User: The target is a bacterial PilZ domain-containing protein. Where does this 84-residue minibinder sit on it?

Target sequence: MTKPLIYADFNNADPRGCLRLNCIGTIQDLARLGVRLQEGLKVSLHDEEMEAEGEVHYSGEERIWVAKIDWESIR

Starting binder: PSRREQKAEAVDEIEEVGKAGDVPPSDSELAQDAARVYREAPLAAVPMLERLQIRFRRARREGKASPSVERLLELVERVLELLR

Folding the sequences together gives this model.
């Protein structure tokens, strides 16, 4: 099971520090990879400068998918 | 001072030092933006602070870190440490 690598906007975090998975680059990567977001899905996330490991969760408050980031994993 | 006060003081200084003329414009903008985001939701500013840390450590490694950039790096690292 290969962990998907998807784009995320690291400046688009919610108040809990989770990255919102609603930007076009994320949607395009999910479509390209054939990946559907689901609770607990492990992902690698990147933008132009950073990569991090994360775990997907549904934000009931905002009604969107988010990724909780392992900040120790940032490279 | 409490951890909360220490973080708030460091964030205020990040914003002010970020305005210095020896800070690259894109880093200056990010530092000021991170301070503003921090005041609304501290954890939302973490990726911005991490980006600054990466840029400033690279500048230091390359011998290009101005005095203000060195100070910003110290402050950014302090805030990140206090958030952990």
């Amino acid at each position: 099971m290969t962990k998907p690598l998807i784009y995320a906007d690291f400046n688009n975090a919610d108040p809990r520090g989770c990255l919102r998975l609603n930007c076009i680059g994320t949607i395009q990567d999910l479509a390209r990879l054939g990946v559907r977001l689901q609770e607990g899905l492990k992902v690698s996330l990147h933008d132009e400068e950073m990569e991090a490991e994360g775990e997907v969760h549904y934000s009931g408050e905002e009604r969107i998918w988010v990724a909780k980031i392992d900040w120790e994993s940032i490279r | 001072p409490s951890r909360r006060e220490q973080k708030a003081e460091a964030v205020d200084e990040i914003e002010e030092v970020g305005k210095a003329g020896d800070v690259p414009p894109s880093d200056s903008e990010l530092a000021q933006d991170a301070a503003r985001v921090y005041r609304e939701a501290p954890l939302a500013a973490v990726p911005m602070l991490e980006r600054l840390q990466i840029r400033f450590r690279r500048a230091r490694r390359e011998g290009k870190a101005s005095p203000s950039v060195e100070r910003l790096l110290e402050l950014v690292e302090r805030v990140l440490e206090l958030l952990r």

Expert: The site is mostly loops. The target offers nonpolar surface at Phe10, Ala13, Met50, Trp71 and Ile74, and negative charge at Asp47, Glu49 and Glu72. The binder meets it mainly with helix 3. All structures and binding effects here are computed, and confirming them would take experiments.

User: The first trial swaps binder alanine 44 to glutamate. Ala44, in helix 3, rests against target Ala13. Does the binder attach better?

Expert: No, it is predicted to attach far less well, and has no reliable pose. A long, charged side chain probably fits poorly where a methyl group sits.

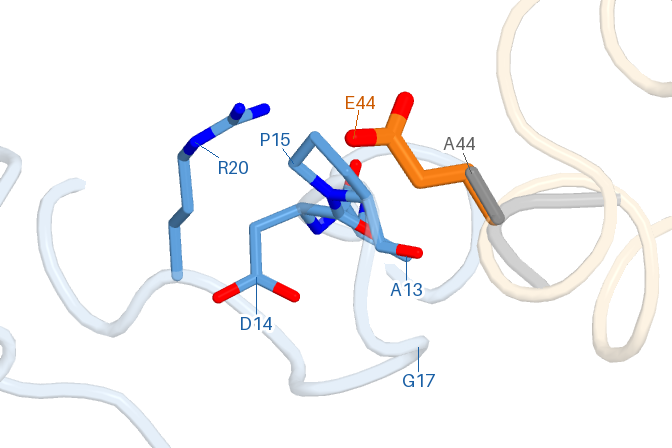
Alanine 44 to glutamate, overlaid on the earlier pose near target Ala13, Asp14 and Pro15, with the old side chain gray, the new one orange and target residues blue. These views use one predicted model apiece and draw its polar contacts as dashes; the text goes by what most predictions agree on, which may be fewer bonds.

User: Binder Arg55 forms a salt bridge with target Glu49. Any binding benefit from arginine 55 to isoleucine?

Expert: None, it's a large predicted liability. The binder's placement becomes uncertain, plausibly because isoleucine cannot pair with that negative charge.

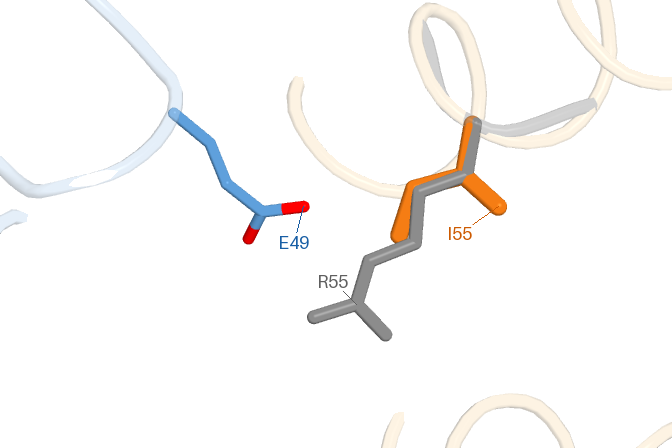
Arginine 55 to isoleucine, overlaid on the earlier pose beside target Glu49.

User: Binder Ala44 touches target Ala13, Pro47 touches target Phe10 and Trp71, and Glu50 touches target Ile74. What happens to affinity with alanine 44 to tyrosine, proline 47 to methionine and glutamate 50 to asparagine together?

Expert: Predicted affinity falls. No dependable pose emerges, and the loss can't be assigned to any one swap.

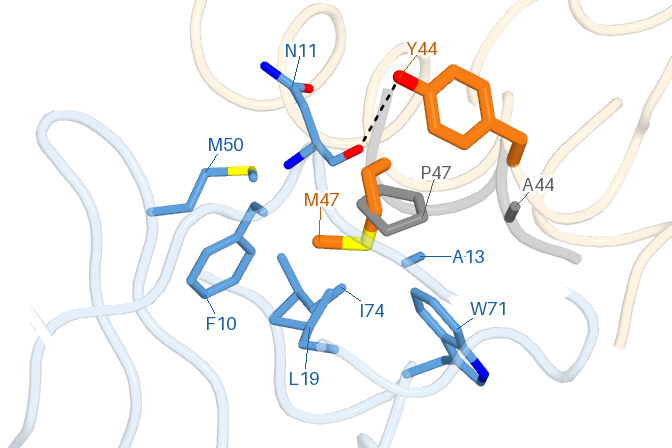
Proline 47 to methionine and alanine 44 to tyrosine, near target Phe10, Ala13 and Trp71.

User: At that same contact with target Phe10 and Trp71, can proline 47 to asparagine alone out-bind the starting design?

Expert: No, it is predicted to fall far short, with no clear docking position. A polar amide likely makes a poor partner for those aromatic rings.

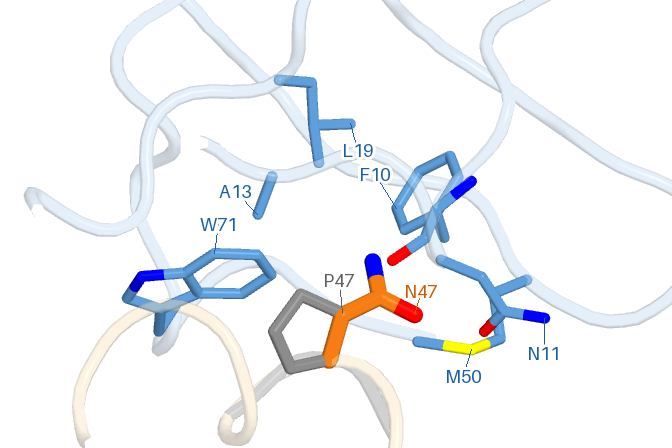
Proline 47 to asparagine, overlaid on the earlier pose near target Phe10 and Trp71.

User: Binder Val46 lies against target Trp71, Met48 grazes target Asn11, and Ile54 meets target Met50. Is attachment better after valine 46 to glutamate, methionine 48 to tyrosine and isoleucine 54 to aspartate?

Expert: No, modelled attachment is far weaker and the pose is unresolved. Putting acids at nonpolar contacts is a likely cost, though this trial doesn't separate the swaps.

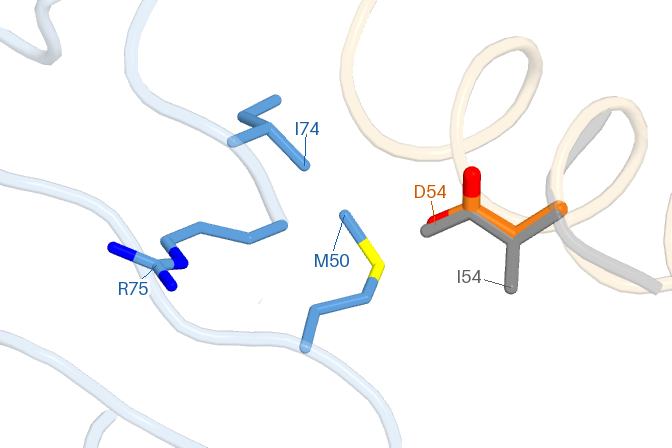
Isoleucine 54 to aspartate, overlaid on the earlier pose near target Met50, Ile74 and Arg75.

User: Any benefit from changing only that contact with target Met50, by isoleucine 54 to glutamine?

Expert: None, predicted binding suffers badly. There is no trustworthy pose to inspect, but the loss suggests that the target's methionine needs a nonpolar partner.

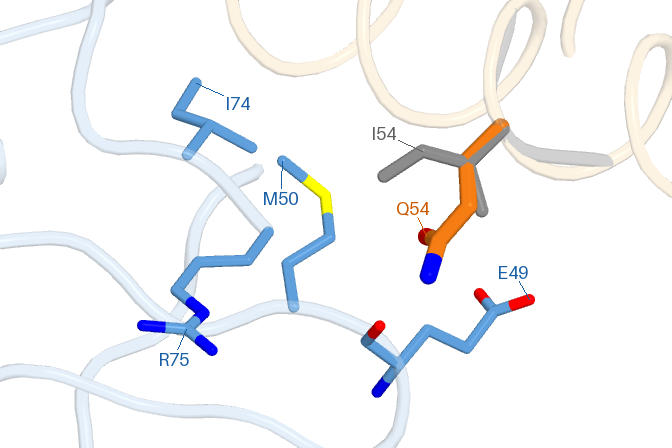
Isoleucine 54 to glutamine, overlaid on the earlier pose near target Glu49 and Met50.

User: Binder Met48 only brushes target Asn11. Tell me what methionine 48 to glutamine does to affinity.

Expert: It sharply lowers computed affinity and leaves the placement in doubt. So light a contact doesn't explain so large a loss.

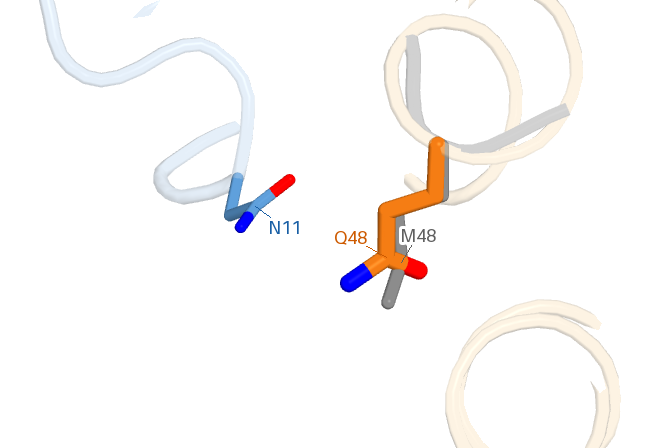
Methionine 48 to glutamine, overlaid on the earlier pose beside target Asn11.

User: Binder Gly21 sits in a loop, with no lasting target contact. Can the glycine 21 to glutamate variant out-bind the start?

Expert: No, it falls far short in the prediction, without a settled pose. Contacts offer no explanation, though the loop may need glycine's backbone freedom. The start remains the best design so far.

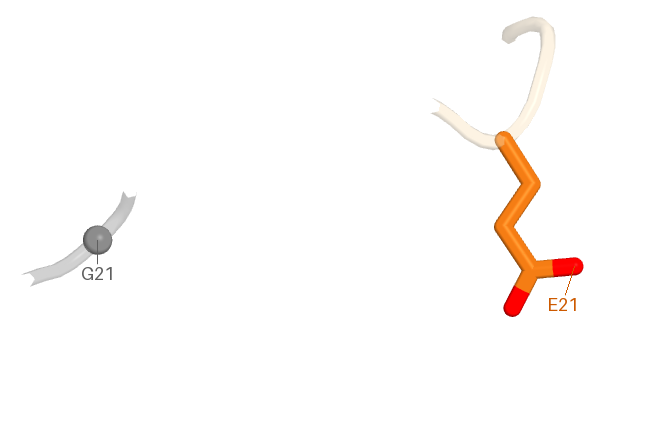
Glycine 21 to glutamate, overlaid on the earlier pose, with no target residue near enough to draw.

User: Back at binder Pro47, against target Phe10 and Trp71, does proline 47 to phenylalanine make it attach better?

Expert: Yes, it is predicted to attach far better. The ring reaches target Phe10, Ala13, Leu19, Met50, Ile69 and Ile74, apparently filling a hydrophobic pocket that proline leaves largely empty. Binder Leu43 and Arg84 gain contact with target Trp71, while Arg84 loses its salt bridge to target Glu72. This swap is carried forward.

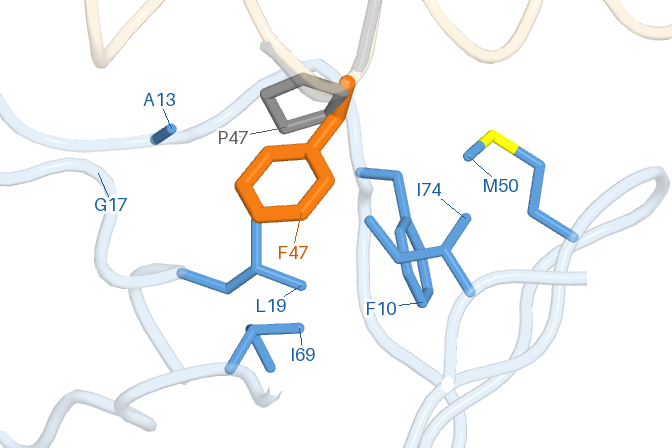
Proline 47 to phenylalanine, among target Phe10, Leu19, Met50, Ile69 and Ile74.

User: Binder Leu83, in helix 4, leans on target Trp71. Any binding benefit from leucine 83 to methionine?

Expert: No predicted benefit, and no harm. Met83 only skims that tryptophan and binder Arg84 loses touch with it, suggesting some slack in this part of the interface. Leu83 stays.

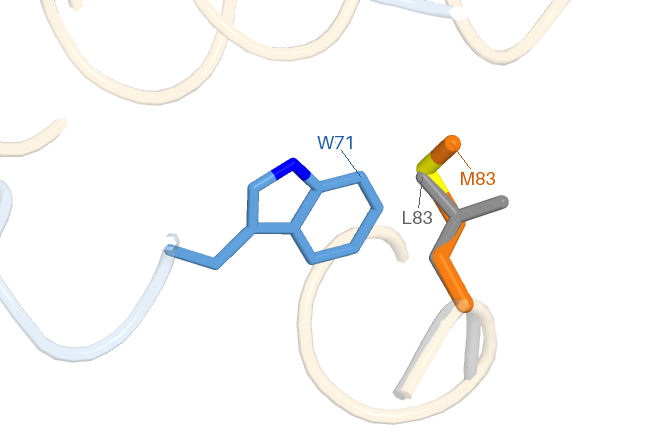
Leucine 83 to methionine, beside target Trp71.

User: Binder Glu50 rests on target Ile74. What does glutamate 50 to isoleucine do to affinity?

Expert: It raises predicted affinity. Ile50 touches target Met50 as well as Ile74, and binder Phe47 gains contact with target Trp71. Removing a negative charge from a nonpolar patch near the target's acids may matter more than the added packing. Ile50 joins Phe47 in the best design so far.

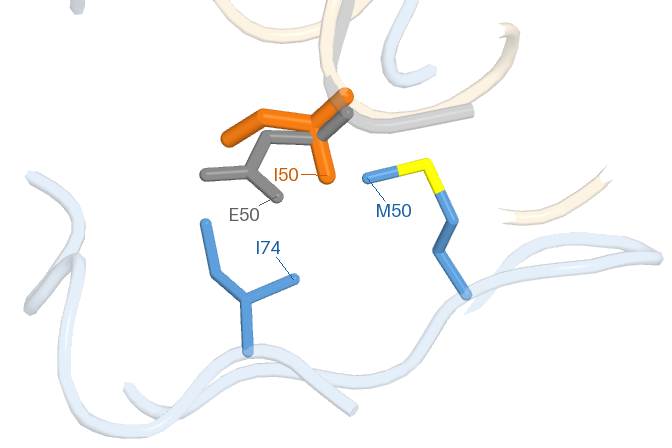
Glutamate 50 to isoleucine, beside target Met50 and Ile74.

User: Binder Leu43 touches target Arg16 and Trp71, Phe47 occupies the pocket, and Leu83 touches target Trp71. Can a variant with leucine 43 to valine, phenylalanine 47 to leucine and leucine 83 to lysine out-bind the best design so far?

Expert: No, it is expected to fall short. Val43 keeps the same partners and binder Ala44 gains contact with target Ala13, but Leu47 reaches only target Ile69 and Trp71, and Lys83 makes no steady contact. An underfilled pocket is a likely cause, though no swap is isolated.

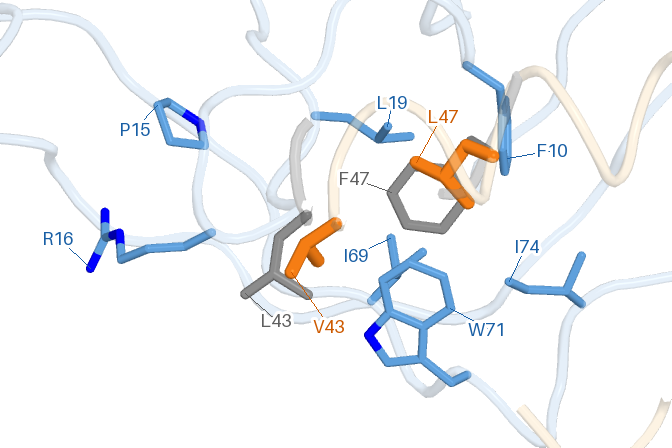
Phenylalanine 47 to leucine and leucine 43 to valine, near target Phe10, Arg16, Ile69 and Trp71.

User: Binder Arg51 hydrogen-bonds to target Asn11, forms salt bridges with target Asp47 and Glu49, and lies against target Glu49 and Met50. Binder Arg58 grazes target Glu49, and Leu83 meets target Trp71. Is attachment better after arginine 51 to lysine, arginine 58 to valine and leucine 83 to glutamate?

Expert: No, modelled attachment is weaker. Lys51 keeps arginine's contacts, but Val58 and Glu83 hold none, and binder Leu43 loses target Trp71. Reduced packing and a more negative binder facing an acidic site could both contribute.

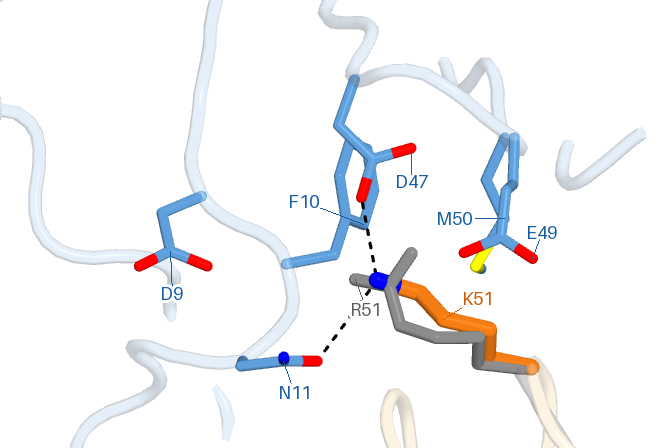
Arginine 51 to lysine, near target Asn11, Asp47, Glu49 and Met50.

User: Binder Arg4, in helix 1, has no stable target contact, Met48 now rests on target Asn11, and Ile50 touches target Met50 and Ile74. Any benefit from arginine 4 to glutamate, methionine 48 to tyrosine and isoleucine 50 to alanine?

Expert: Yes, a predicted benefit. Tyr48 keeps target Asn11, and Ala50 keeps only target Ile74. Binder Ala44, Phe47 and Ile54 gain target Ala13, Gly17 and Arg75 respectively, while Phe47 loses target Trp71 and binder Arg51 loses its hydrogen bond to Asn11. Helix 3 may settle a little differently, but no single swap can take the credit. All three are carried forward.

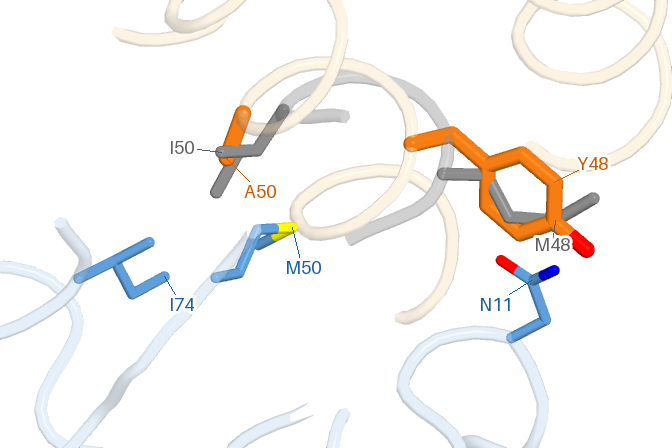
Isoleucine 50 to alanine and methionine 48 to tyrosine, near target Asn11, Met50 and Ile74.

User: Binder Arg51 still pairs with target Asp47 and Glu49 and touches target Met50. Tell me what arginine 51 to asparagine does to affinity.

Expert: It lowers computed affinity. Asn51 hydrogen-bonds to target Glu49 and still touches Met50, but a short, neutral side chain apparently can't make up for the salt bridges.

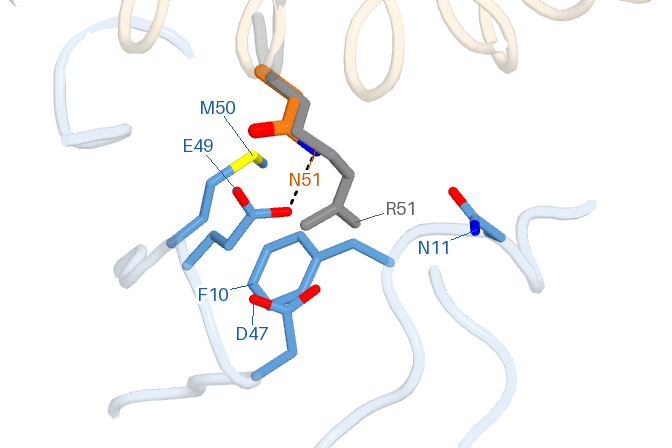
Arginine 51 to asparagine, near target Asp47, Glu49 and Met50.

User: Binder Tyr48 lies against target Asn11. Can tyrosine 48 to arginine out-bind the best design so far?

Expert: No, the prediction is a tie. Arg48 makes the same contact, so a ring seems unnecessary here. Tyr48 stays.

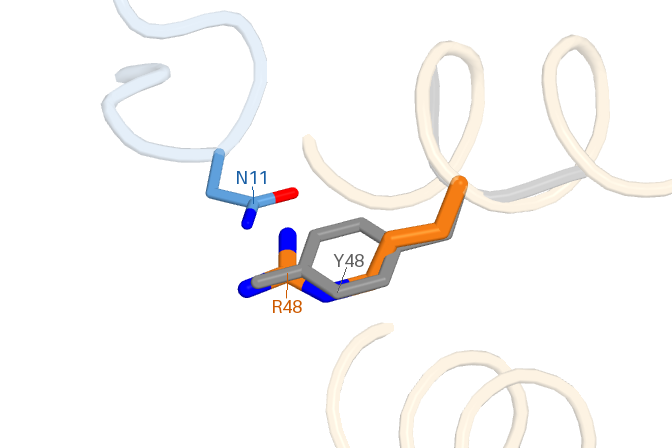
Tyrosine 48 to arginine, beside target Asn11.

User: Binder Tyr38, in helix 2, has no consistent target contact, Ile54 touches target Met50 and Arg75, and Arg84 is again paired with target Glu72. Does the binder attach better after tyrosine 38 to phenylalanine, isoleucine 54 to leucine and arginine 84 to glutamine?

Expert: No, it is predicted to attach about as before, so none is kept. Phe38 stays out of contact, Leu54 keeps the same partners, and Gln84 trades the salt bridge for contact with target Trp71. That bridge looks dispensable, at least in this combination.

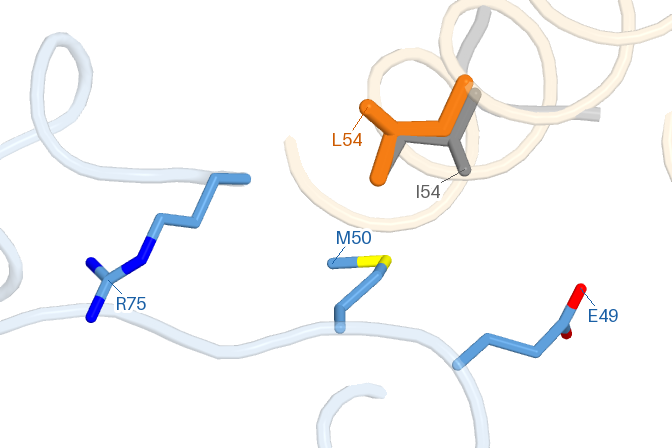
Isoleucine 54 to leucine, near target Glu49, Met50 and Arg75.

User: Any binding benefit from arginine 51 to glutamate, where the binder pairs with target Asp47 and Glu49?

Expert: None, it's a severe predicted liability. Glu51 still touches target Glu49 and Met50, but puts like charges close together, and binder Arg55 also loses its bridge to Glu49. Repulsion probably explains why this costs more than asparagine does.

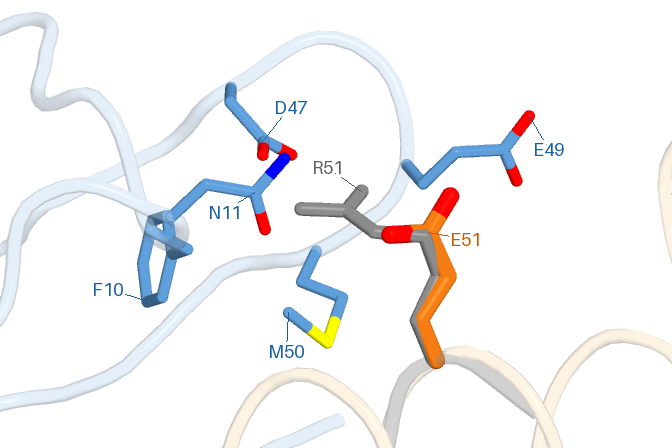
Arginine 51 to glutamate, near target Asp47, Glu49 and Met50.

User: Binder Tyr48, Ala50 and Leu83 touch target Asn11, Ile74 and Trp71 respectively. What do tyrosine 48 to arginine, alanine 50 to lysine and leucine 83 to methionine do to affinity?

Expert: They leave predicted affinity about unchanged and aren't kept. Each new side chain retains its partner, though binder Ala44 loses target Ala13. Position 50 seems to have room for lysine, perhaps with its charged tip in solvent.

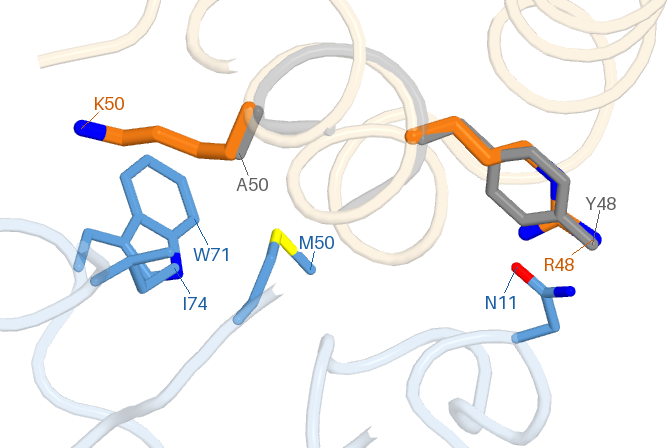
Alanine 50 to lysine and tyrosine 48 to arginine, near target Asn11 and Ile74.

User: Which design is best overall?

Expert: The one that differs from the start by arginine 4 to glutamate, proline 47 to phenylalanine, methionine 48 to tyrosine and glutamate 50 to alanine. It is predicted to bind far better than the start, with a confidently modelled interface.

Its sequence: PSREEQKAEAVDEIEEVGKAGDVPPSDSELAQDAARVYREAPLAAVFYLARLQIRFRRARREGKASPSVERLLELVERVLELLR

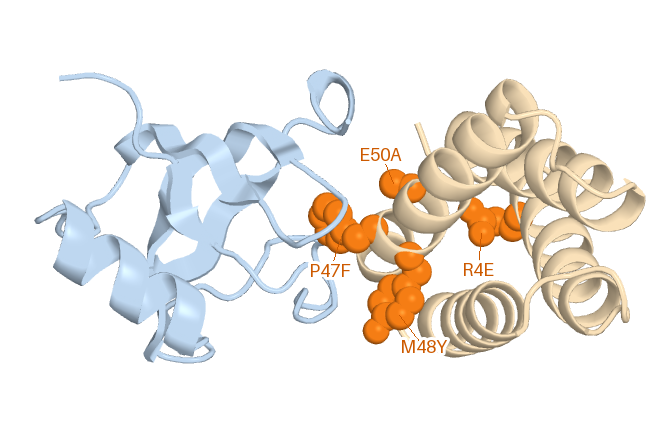
The whole final complex, with the target pale blue, the binder pale orange and side chains that differ from the start as orange spheres.

User: What does this target want from a binder?

Expert: The predictions favor a helix that combines nonpolar packing with positive charge. Binder position 47 does best with phenylalanine, in the pocket lined by target Phe10, Leu19, Ile69 and Ile74. Position 54 suits isoleucine or leucine against target Met50, and positions 51 and 55 favor arginine facing the acidic patch of target Asp47 and Glu49.

Around that core, the favored design keeps a small alanine at 44 and nonpolar side chains at 43, 46 and 83 against target Trp71. With Phe47 in place, binder position 50 accepts alanine, isoleucine or lysine, and 48 accepts methionine, tyrosine or arginine.

The predictions argue against glutamate at binder positions 44, 50 and 51, asparagine at 47, glutamine at 48 or 54, removing the positive charge at 51 or 55, and putting glutamate in place of the loop's Gly21.